The target is a YCII-related domain-containing protein from Cyanophyceae.

Target sequence: MAKLFAVVVATVPDYYDYKKQHPEHDQDQLAWFRQKHEQGILLCCGPFFPHDGTGLWVIQAENLEEAQEIVNSSPRVRDGMLADSARIVEWQVHIGRDRFIAE

Starting minibinder sequence: SEEEVTDEELAEIDAEIEEEKDKIKAILKKFLGGLYNVEGLGVDAIEYFILAVEYDAKDGFSPEEIQAAVNEILALDKIIYDLLDLKKKR

Co-folded model of the target and the binder:
């Protein structure tokens, strides 16, 4: 049975310079987000405010190992652009599920 | 000193960056209304805001209008990257 995982991400300080050296990165990362969302794996994502390179991805996976593999497939992680402080934790939605999913 | 970027030239670059960010914020407000706080728009958030325009745009925008907005945001973001690079080279 698939579970939900909260992925708290942070980009590294040199992400700006990485994007300059890899001009296709924005399209690659956007394509990954779109694909995972269309597959039903990525339920939602967005930056925290104020915008400091941190954000939250909510994904579905069978267990933590699979969640880690999904996250590792992103261009940001594959290319070392997520900070070591990024965390993956199982997130159990006990109330408000219909507001989270239906809206 | 360095690379001939004066304090006055640095201030001009900062003003240009803010102008380009204001253009992005205007697009975001047009397509998303007040849904998101865009104050102090960070360069690292651009991918998420492109997704927001694609998935959460207000009713009444065609797919073509949405794509044009996404393309314009990406072009403005590129200008901001180039301006930030000028600051780093001073």
């Amino acid at each position: 049975m698939a579970k939900l995982f909260a992925v708290v991400v942070a980009t590294v300080p040199d992400y700006y310079d990485y994007k300059k050296q890899h001009p296709e990165h924005d399209q690659d990362q956007l394509a990954w987000f779109r694909q995972k969302h269309e597959q039903g794996i990525l339920l939602c994502c967005g930056p925290f405010f104020p915008h400091d390179g941190t954000g939250l991805w909510v994904i579905q996976a069978e267990n933590l190992e699979e969640a880690q593999e999904i996250v590792n497939s992103s261009p940001r992680v594959r290319d070392g652009m997520l900070a070591d402080s990024a965390r993956i934790v199982e997130w159990q939605v006990h109330i408000g599920r219909d507001r989270f999913i239906a809206e | 000193s360095e690379e001939e970027v004066t304090d006055e030239e640095l201030a001009e670059i900062d003003a240009e960056i803010e102008e380009e960010k204001d253009k992005i914020k205007a697009i975001l407000k047009k397509f998303l209304g007040g849904l998101y706080n865009v104050e102090g728009l960070g360069v690292d958030a651009i991918e998420y805001f492109i997704l927001a325009v694609e998935y959460d745009a207000k009713d009444g925008f065609s797919p073509e209008e949405i794509q044009a907005a996404v393309n314009e945001i990406l072009a403005l973001d590129k200008i901001i990257y180039d301006l930030l690079d000028l600051k780093k080279k001073r």

All structures and effects described here are computed, not measured by experiment.

## Round 1: D44R, Y48E, E54D

Following D44R, Y48E and E54D, the complex shows greatly impaired predicted binding relative to the starting design, the initial reference. No reliable pose emerges. The binder's original Tyr48 lies against target Phe33, Cys45, Gly46, Pro47 and Trp57 and hydrogen-bonds to Trp57 and Arg76. A carboxylate probably suits this largely nonpolar site poorly, though its effect is not isolated.

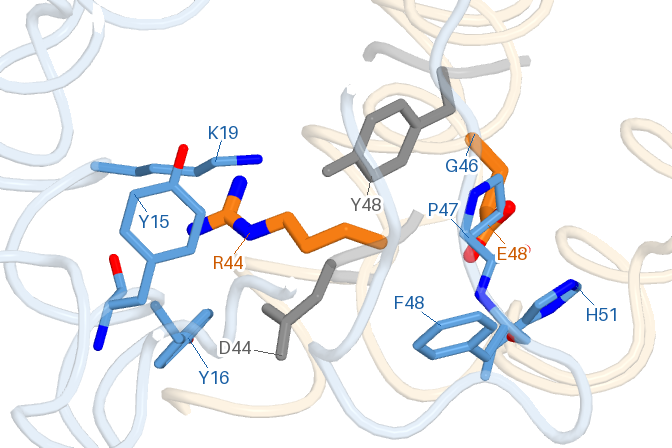
Y48E and D44R overlaid on the reference pose, with old side chains gray, new ones orange and target residues, including Tyr15, Pro47 and His51, blue. Here and below, any dashes link polar atoms that lie close in one sampled model; only those that persist from model to model count as bonds in the text.

## Round 2: N37S, E47Y, F49M, L51G

Introducing N37S, E47Y, F49M and L51G sharply lowers the binder's predicted affinity. Its placement becomes uncertain. Plausible costs include removing Glu47's salt bridges to target Lys19 and Arg76, and Leu51's packing against target Leu30 and Phe33.

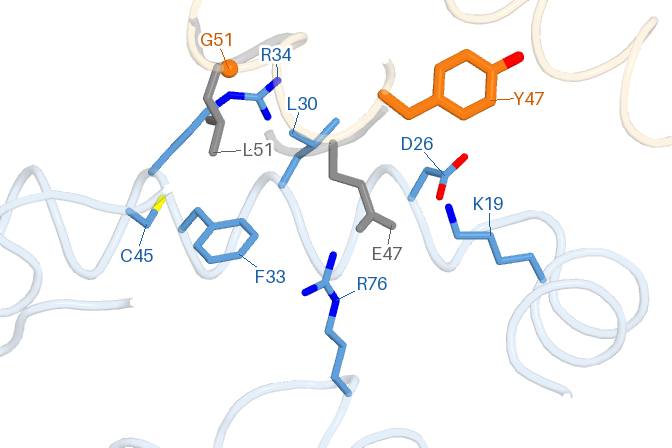
E47Y and L51G overlaid on the reference pose, near target Lys19, Leu30, Phe33 and Arg76.

## Round 3: E39F, L41N, G42L

With E39F, L41N and G42L, modelled binding comes out far weaker than for the reference. The original loop residues only graze target Phe49 and His51, so their contacts do not explain why the variant lacks a dependable pose. The loop may need glycine's conformational freedom at position 42.

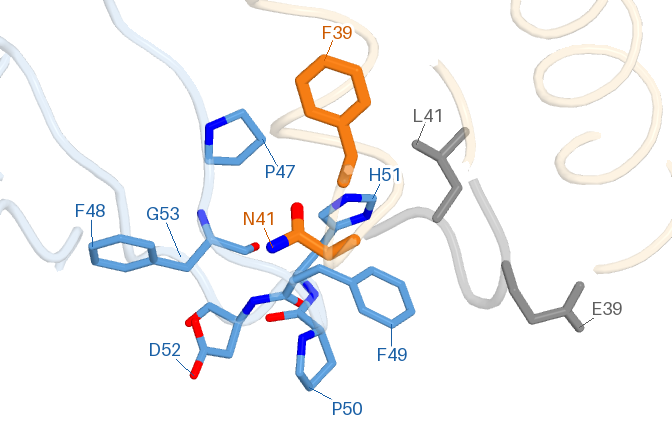
L41N and E39F overlaid on the reference pose, near target Phe49 and His51.

## Round 4: Y48M, F49N, Y55D

Carrying Y48M, F49N and Y55D, the binder is severely impaired in predicted binding. It cannot be placed reliably. Its second helix loses the extensively engaged ring of Tyr48 and the rings resting on target His51 and His37, which suggests that aromatic packing matters here.

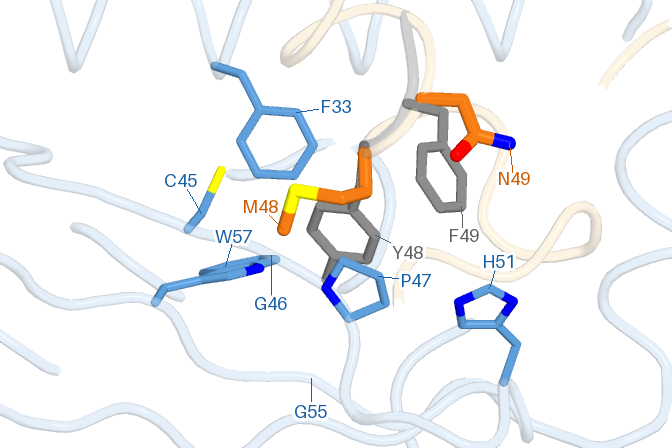
Y48M and F49N overlaid on the reference pose, near target Phe33, His51 and Trp57.

## Round 5: N37D, E47D, E54D, Y81R

Following N37D, E47D, E54D and Y81R, the complex shows much poorer computed binding. In the reference, binder Asn37 touches target Phe49, both glutamates form salt bridges, and binder Tyr81 lies against target Tyr16 and Lys19. Without a trustworthy new pose, it is unclear which interactions suffer.

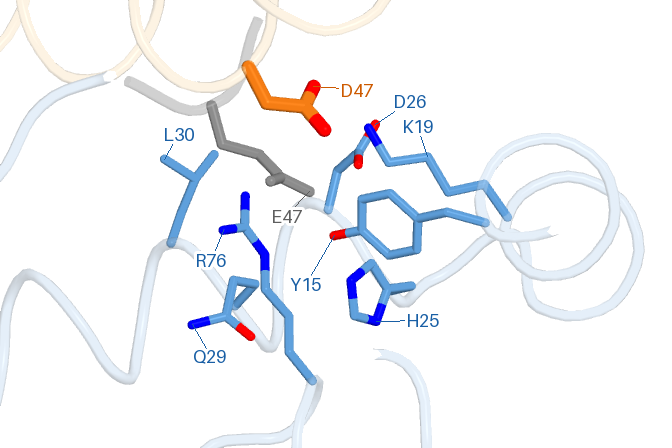
E47D overlaid on the reference pose, near target Tyr15, Lys19 and Arg76.

## Round 6: E47D

Introducing E47D alone raises the binder's predicted affinity, and this variant becomes the reference. Glu47 reaches target Tyr15, Lys19 and Arg76 but lies near the negative Asp26. The shorter Asp47 keeps only the Arg76 bridge and adds packing on target Leu30. Nearby, the binder's Gly42 backbone and Asp44 gain hydrogen bonds to target His51 and Thr11, respectively.

The shorter acid may let the helix seat better. The loss in round 5 evidently involves the accompanying substitutions.

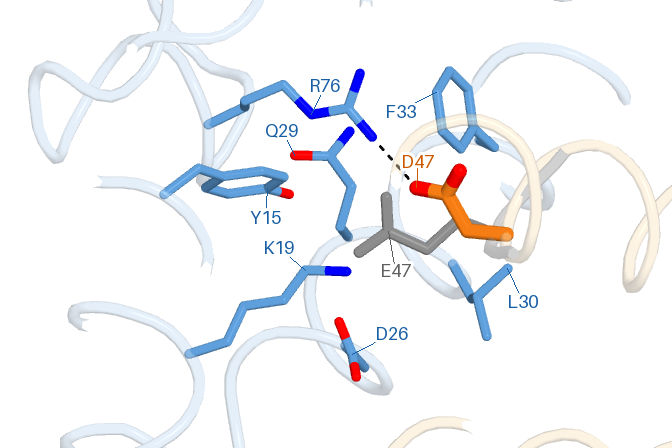
E47D among target Lys19, Asp26, Leu30 and Arg76.

## Round 7: D44E, L51M, K88E

With D44E, L51M and K88E, predicted binding comes out much weaker than for the reference. Glu44 lacks the hydrogen bond to target Thr11, and Met51 retains target Phe33 but loses Leu30. Glu88 turns a salt bridge with target Asp17 into a likely repulsion. Each change could contribute.

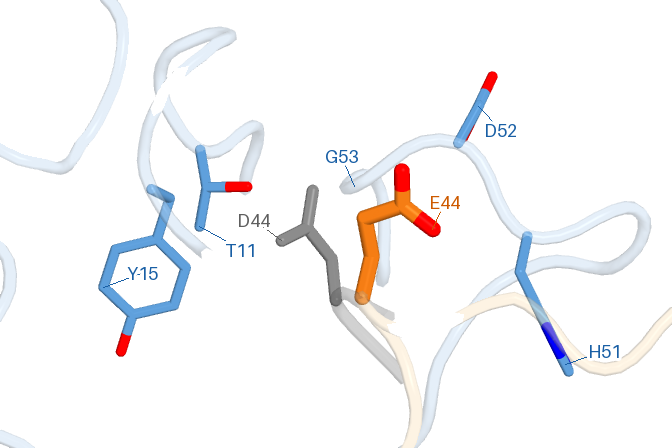
D44E near target Thr11 and Gly53.

## Round 8: A45Y, Y48N, E54Q

Carrying A45Y, Y48N and E54Q, the binder is expected to bind far less well than the reference. No convincing arrangement is found. Tyrosine may be too bulky where Ala45 fits against target Pro47 and His51, while the other substitutions remove the Tyr48 ring and the charge paired with target Arg34.

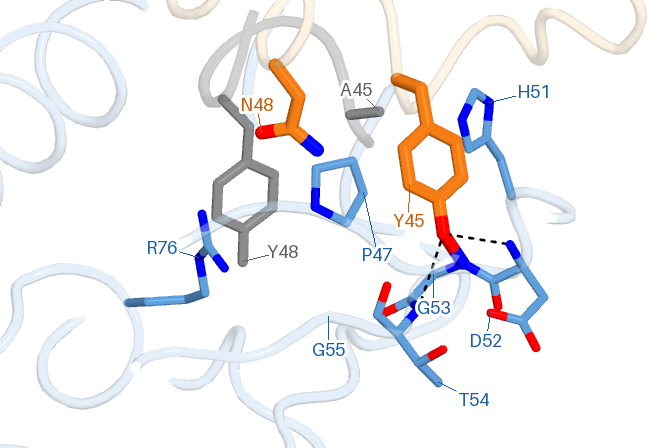
Y48N and A45Y near target Pro47, His51 and Arg76.

## Round 9: E39A, Y48V, L51W

Following E39A, Y48V and L51W, the complex shows strongly impaired modelled binding. Of the tyrosine's target partners, Val48 keeps only Pro47. Trp51 still meets target Leu30 and Phe33, but binder Ile50 loses its contact with Leu30, and position 39 stays peripheral. New salt bridges to target Lys19 and Lys20 apparently cannot offset the lost packing.

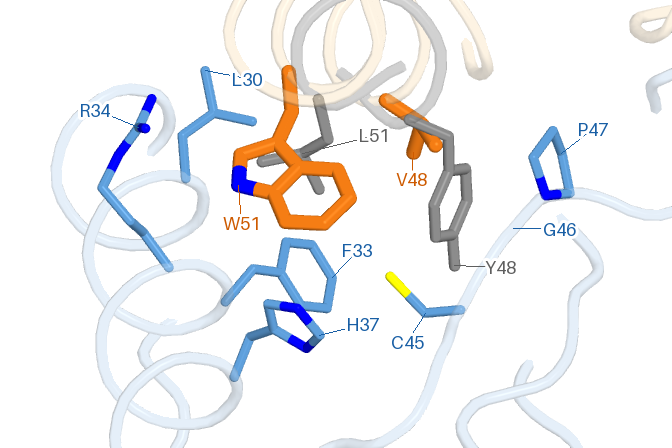
Y48V and L51W near target Leu30, Phe33 and Pro47.

## Round 10: Y48I, D77T, K88I

Introducing Y48I, D77T and K88I greatly lowers computed affinity. Ile48 preserves some packing but cannot supply tyrosine's hydrogen bonds to target Trp57 and Arg76. Ile88 forfeits the bridge to target Asp17. Thr77 removes a negative charge near target Asp26, but any benefit seems outweighed.

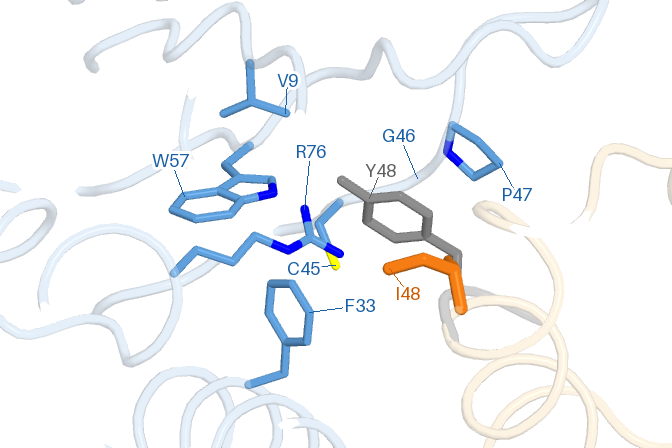
Y48I among target Phe33, Pro47, Trp57 and Arg76.

## Round 11: E54Q

With E54Q, predicted binding comes out weaker than for the reference. Glu54 forms a salt bridge with target Arg34, which the similarly sized but neutral glutamine hardly contacts. This single substitution points to the value of the charge itself.

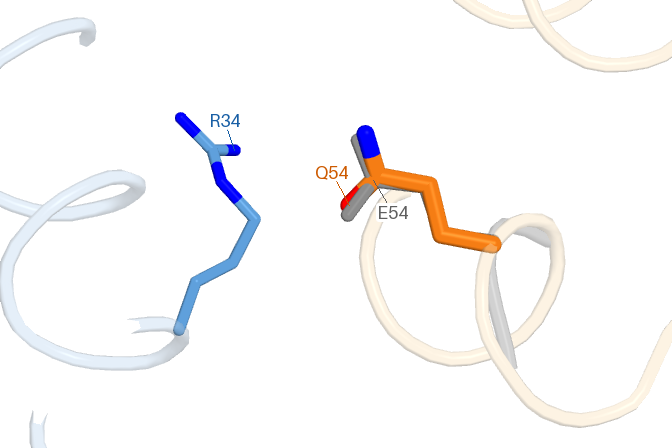
E54Q beside target Arg34.

## Round 12: L51I

Carrying L51I, the binder is impaired in modelled binding relative to the reference. Both isomers rest against target Leu30 and Phe33, so the contacts leave the difference unexplained. Isoleucine's branch next to the backbone may suit the helix or the local shape less well.

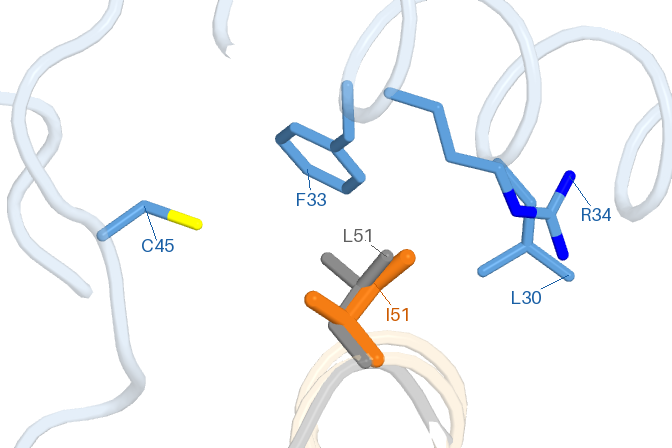
L51I beside target Leu30 and Phe33.

## Round 13: G40D, F49Y, K78N

Following G40D, F49Y and K78N, the complex shows improved predicted binding, and all three pass into the reference. Asp40 packs against target Phe49, whereas glycine merely brushes His51. Asn78 hydrogen-bonds to target Lys20, replacing a lysine with no stable partner, and Tyr49 preserves the packing on target His51.

Binder Asp47 also gains a bridge to target Lys19, although binder Tyr48 loses its packing on target Trp57. Broader contact at the edges may explain the gain, but no substitution can be credited alone.

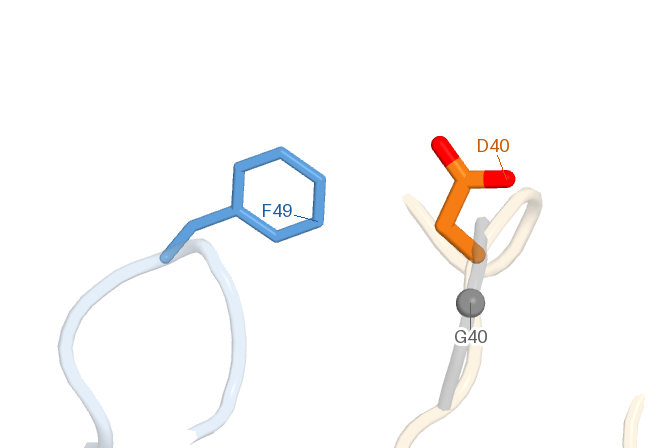
G40D beside target Phe49.

## Round 14: L41M, E54D, N78S

Introducing L41M, E54D and N78S steeply lowers the expected affinity. Position 41 remains marginal, and Ser78 loses the hydrogen bond to target Lys20. Asp54 still pairs with target Arg34, but binder Asp47 parts from target Lys19 and Leu30, and binder Tyr48 from target Phe33. Holding the bridge with a shorter side chain may shift the helix.

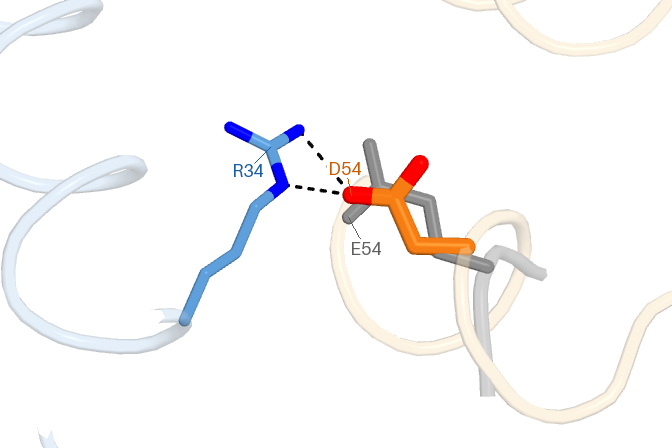
E54D beside target Arg34.

## Round 15: D40F, D47E, L51R

With D40F, D47E and L51R, computed binding comes out far weaker than for the reference. The pose is unresolved. D47E undoes an earlier gain, and Arg51 brings a charge to the position facing target Leu30 and Phe33, probably a poor match for that hydrophobic patch.

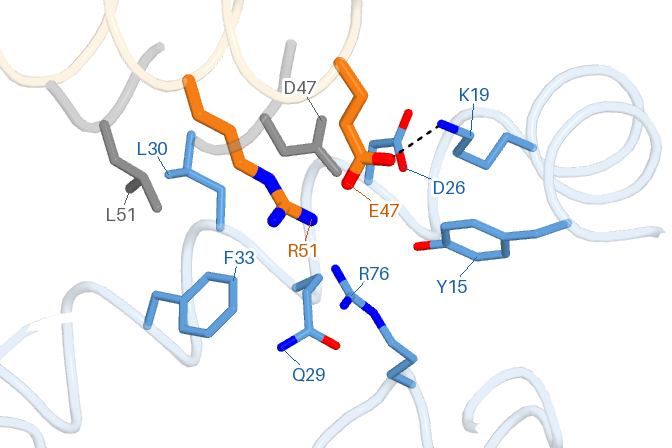
D47E and L51R near target Asp26, Leu30, Phe33 and Arg76.

## Round 16: L35K, D56E, D59P, K89R

Carrying L35K, D56E, D59P and K89R, the binder is improved in predicted binding and becomes the reference. None of these positions holds a lasting contact with the target before or after, so direct interactions offer no explanation. An effect on the binder's own fold, such as Pro59 stiffening a loop, is possible.

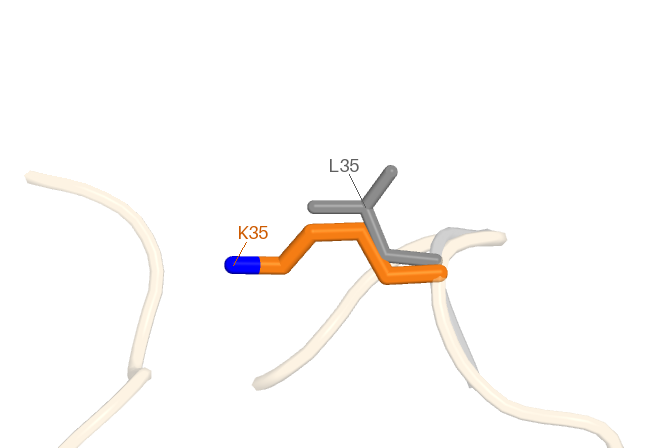
L35K, with no target residue near enough to be drawn.

## Round 17: D44N, D47E, D77F

Following D44N, D47E and D77F, the complex shows heavily impaired predicted binding. In the reference, binder Asp77 now hydrogen-bonds to target Tyr16 and pairs with Lys20, and Phe77 does neither. Position 44 moves from target Asp52 and Gly53 to Tyr15 and Tyr16. Although Glu47 gains partners, binder Gly42 and Ala45 lose their hold on target His51, suggesting a less favorable seating.

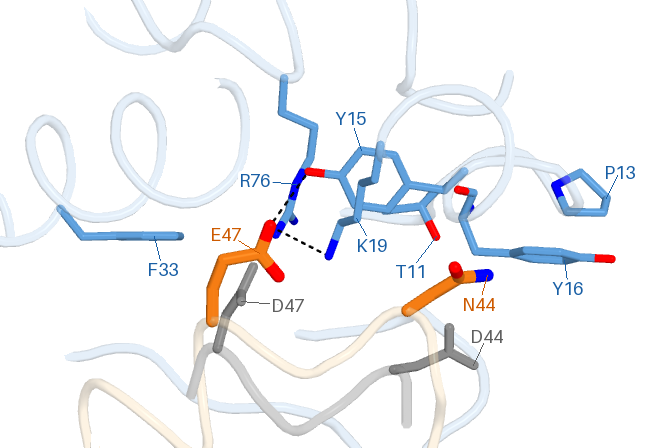
D47E and D44N near target Tyr15, Tyr16, Lys19 and Arg76.

## The resulting design

The best design is that of round 16, with predicted binding far better than at the start. It carries L35K, G40D, E47D, F49Y, D56E, D59P, K78N and K89R.

Final sequence: SEEEVTDEELAEIDAEIEEEKDKIKAILKKFLGGKYNVEDLGVDAIDYYILAVEYEAKPGFSPEEIQAAVNEILALDNIIYDLLDLKKRR

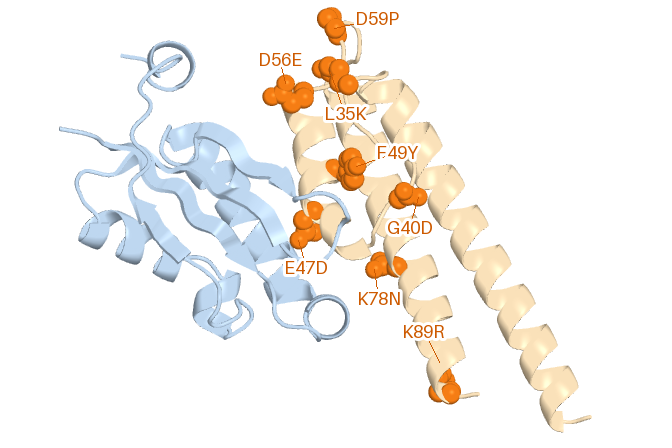
The final complex, with the target pale blue, the binder pale orange and side chains that differ from the start as orange spheres.

## What the target asks of a binder

The predictions favor a hydrophobic center on the binder's second helix. Tyr48 covers target Phe33 and Cys45 to Pro47 and hydrogen-bonds to Trp57, while binder Leu51 fits target Leu30 and Phe33. Acids flank this center: a short Asp47 for target Lys19 and Arg76, and Glu54 for target Arg34. Single substitutions support the choices at 47, 51 and 54, and the rest is inferred from combinations.

At the edges, the models favor small residues at 42 and 45 beside target His51, and aromatic rings at 49 and 55. On the third helix, they favor polar Asp77 and Asn78 facing target Lys20, and a positive Lys88 facing target Asp17.

They argue against replacing Tyr48 or Leu51, even with other hydrophobic residues, and against neutralizing Glu54, crowding positions 42 and 45, or reversing the charge at 88.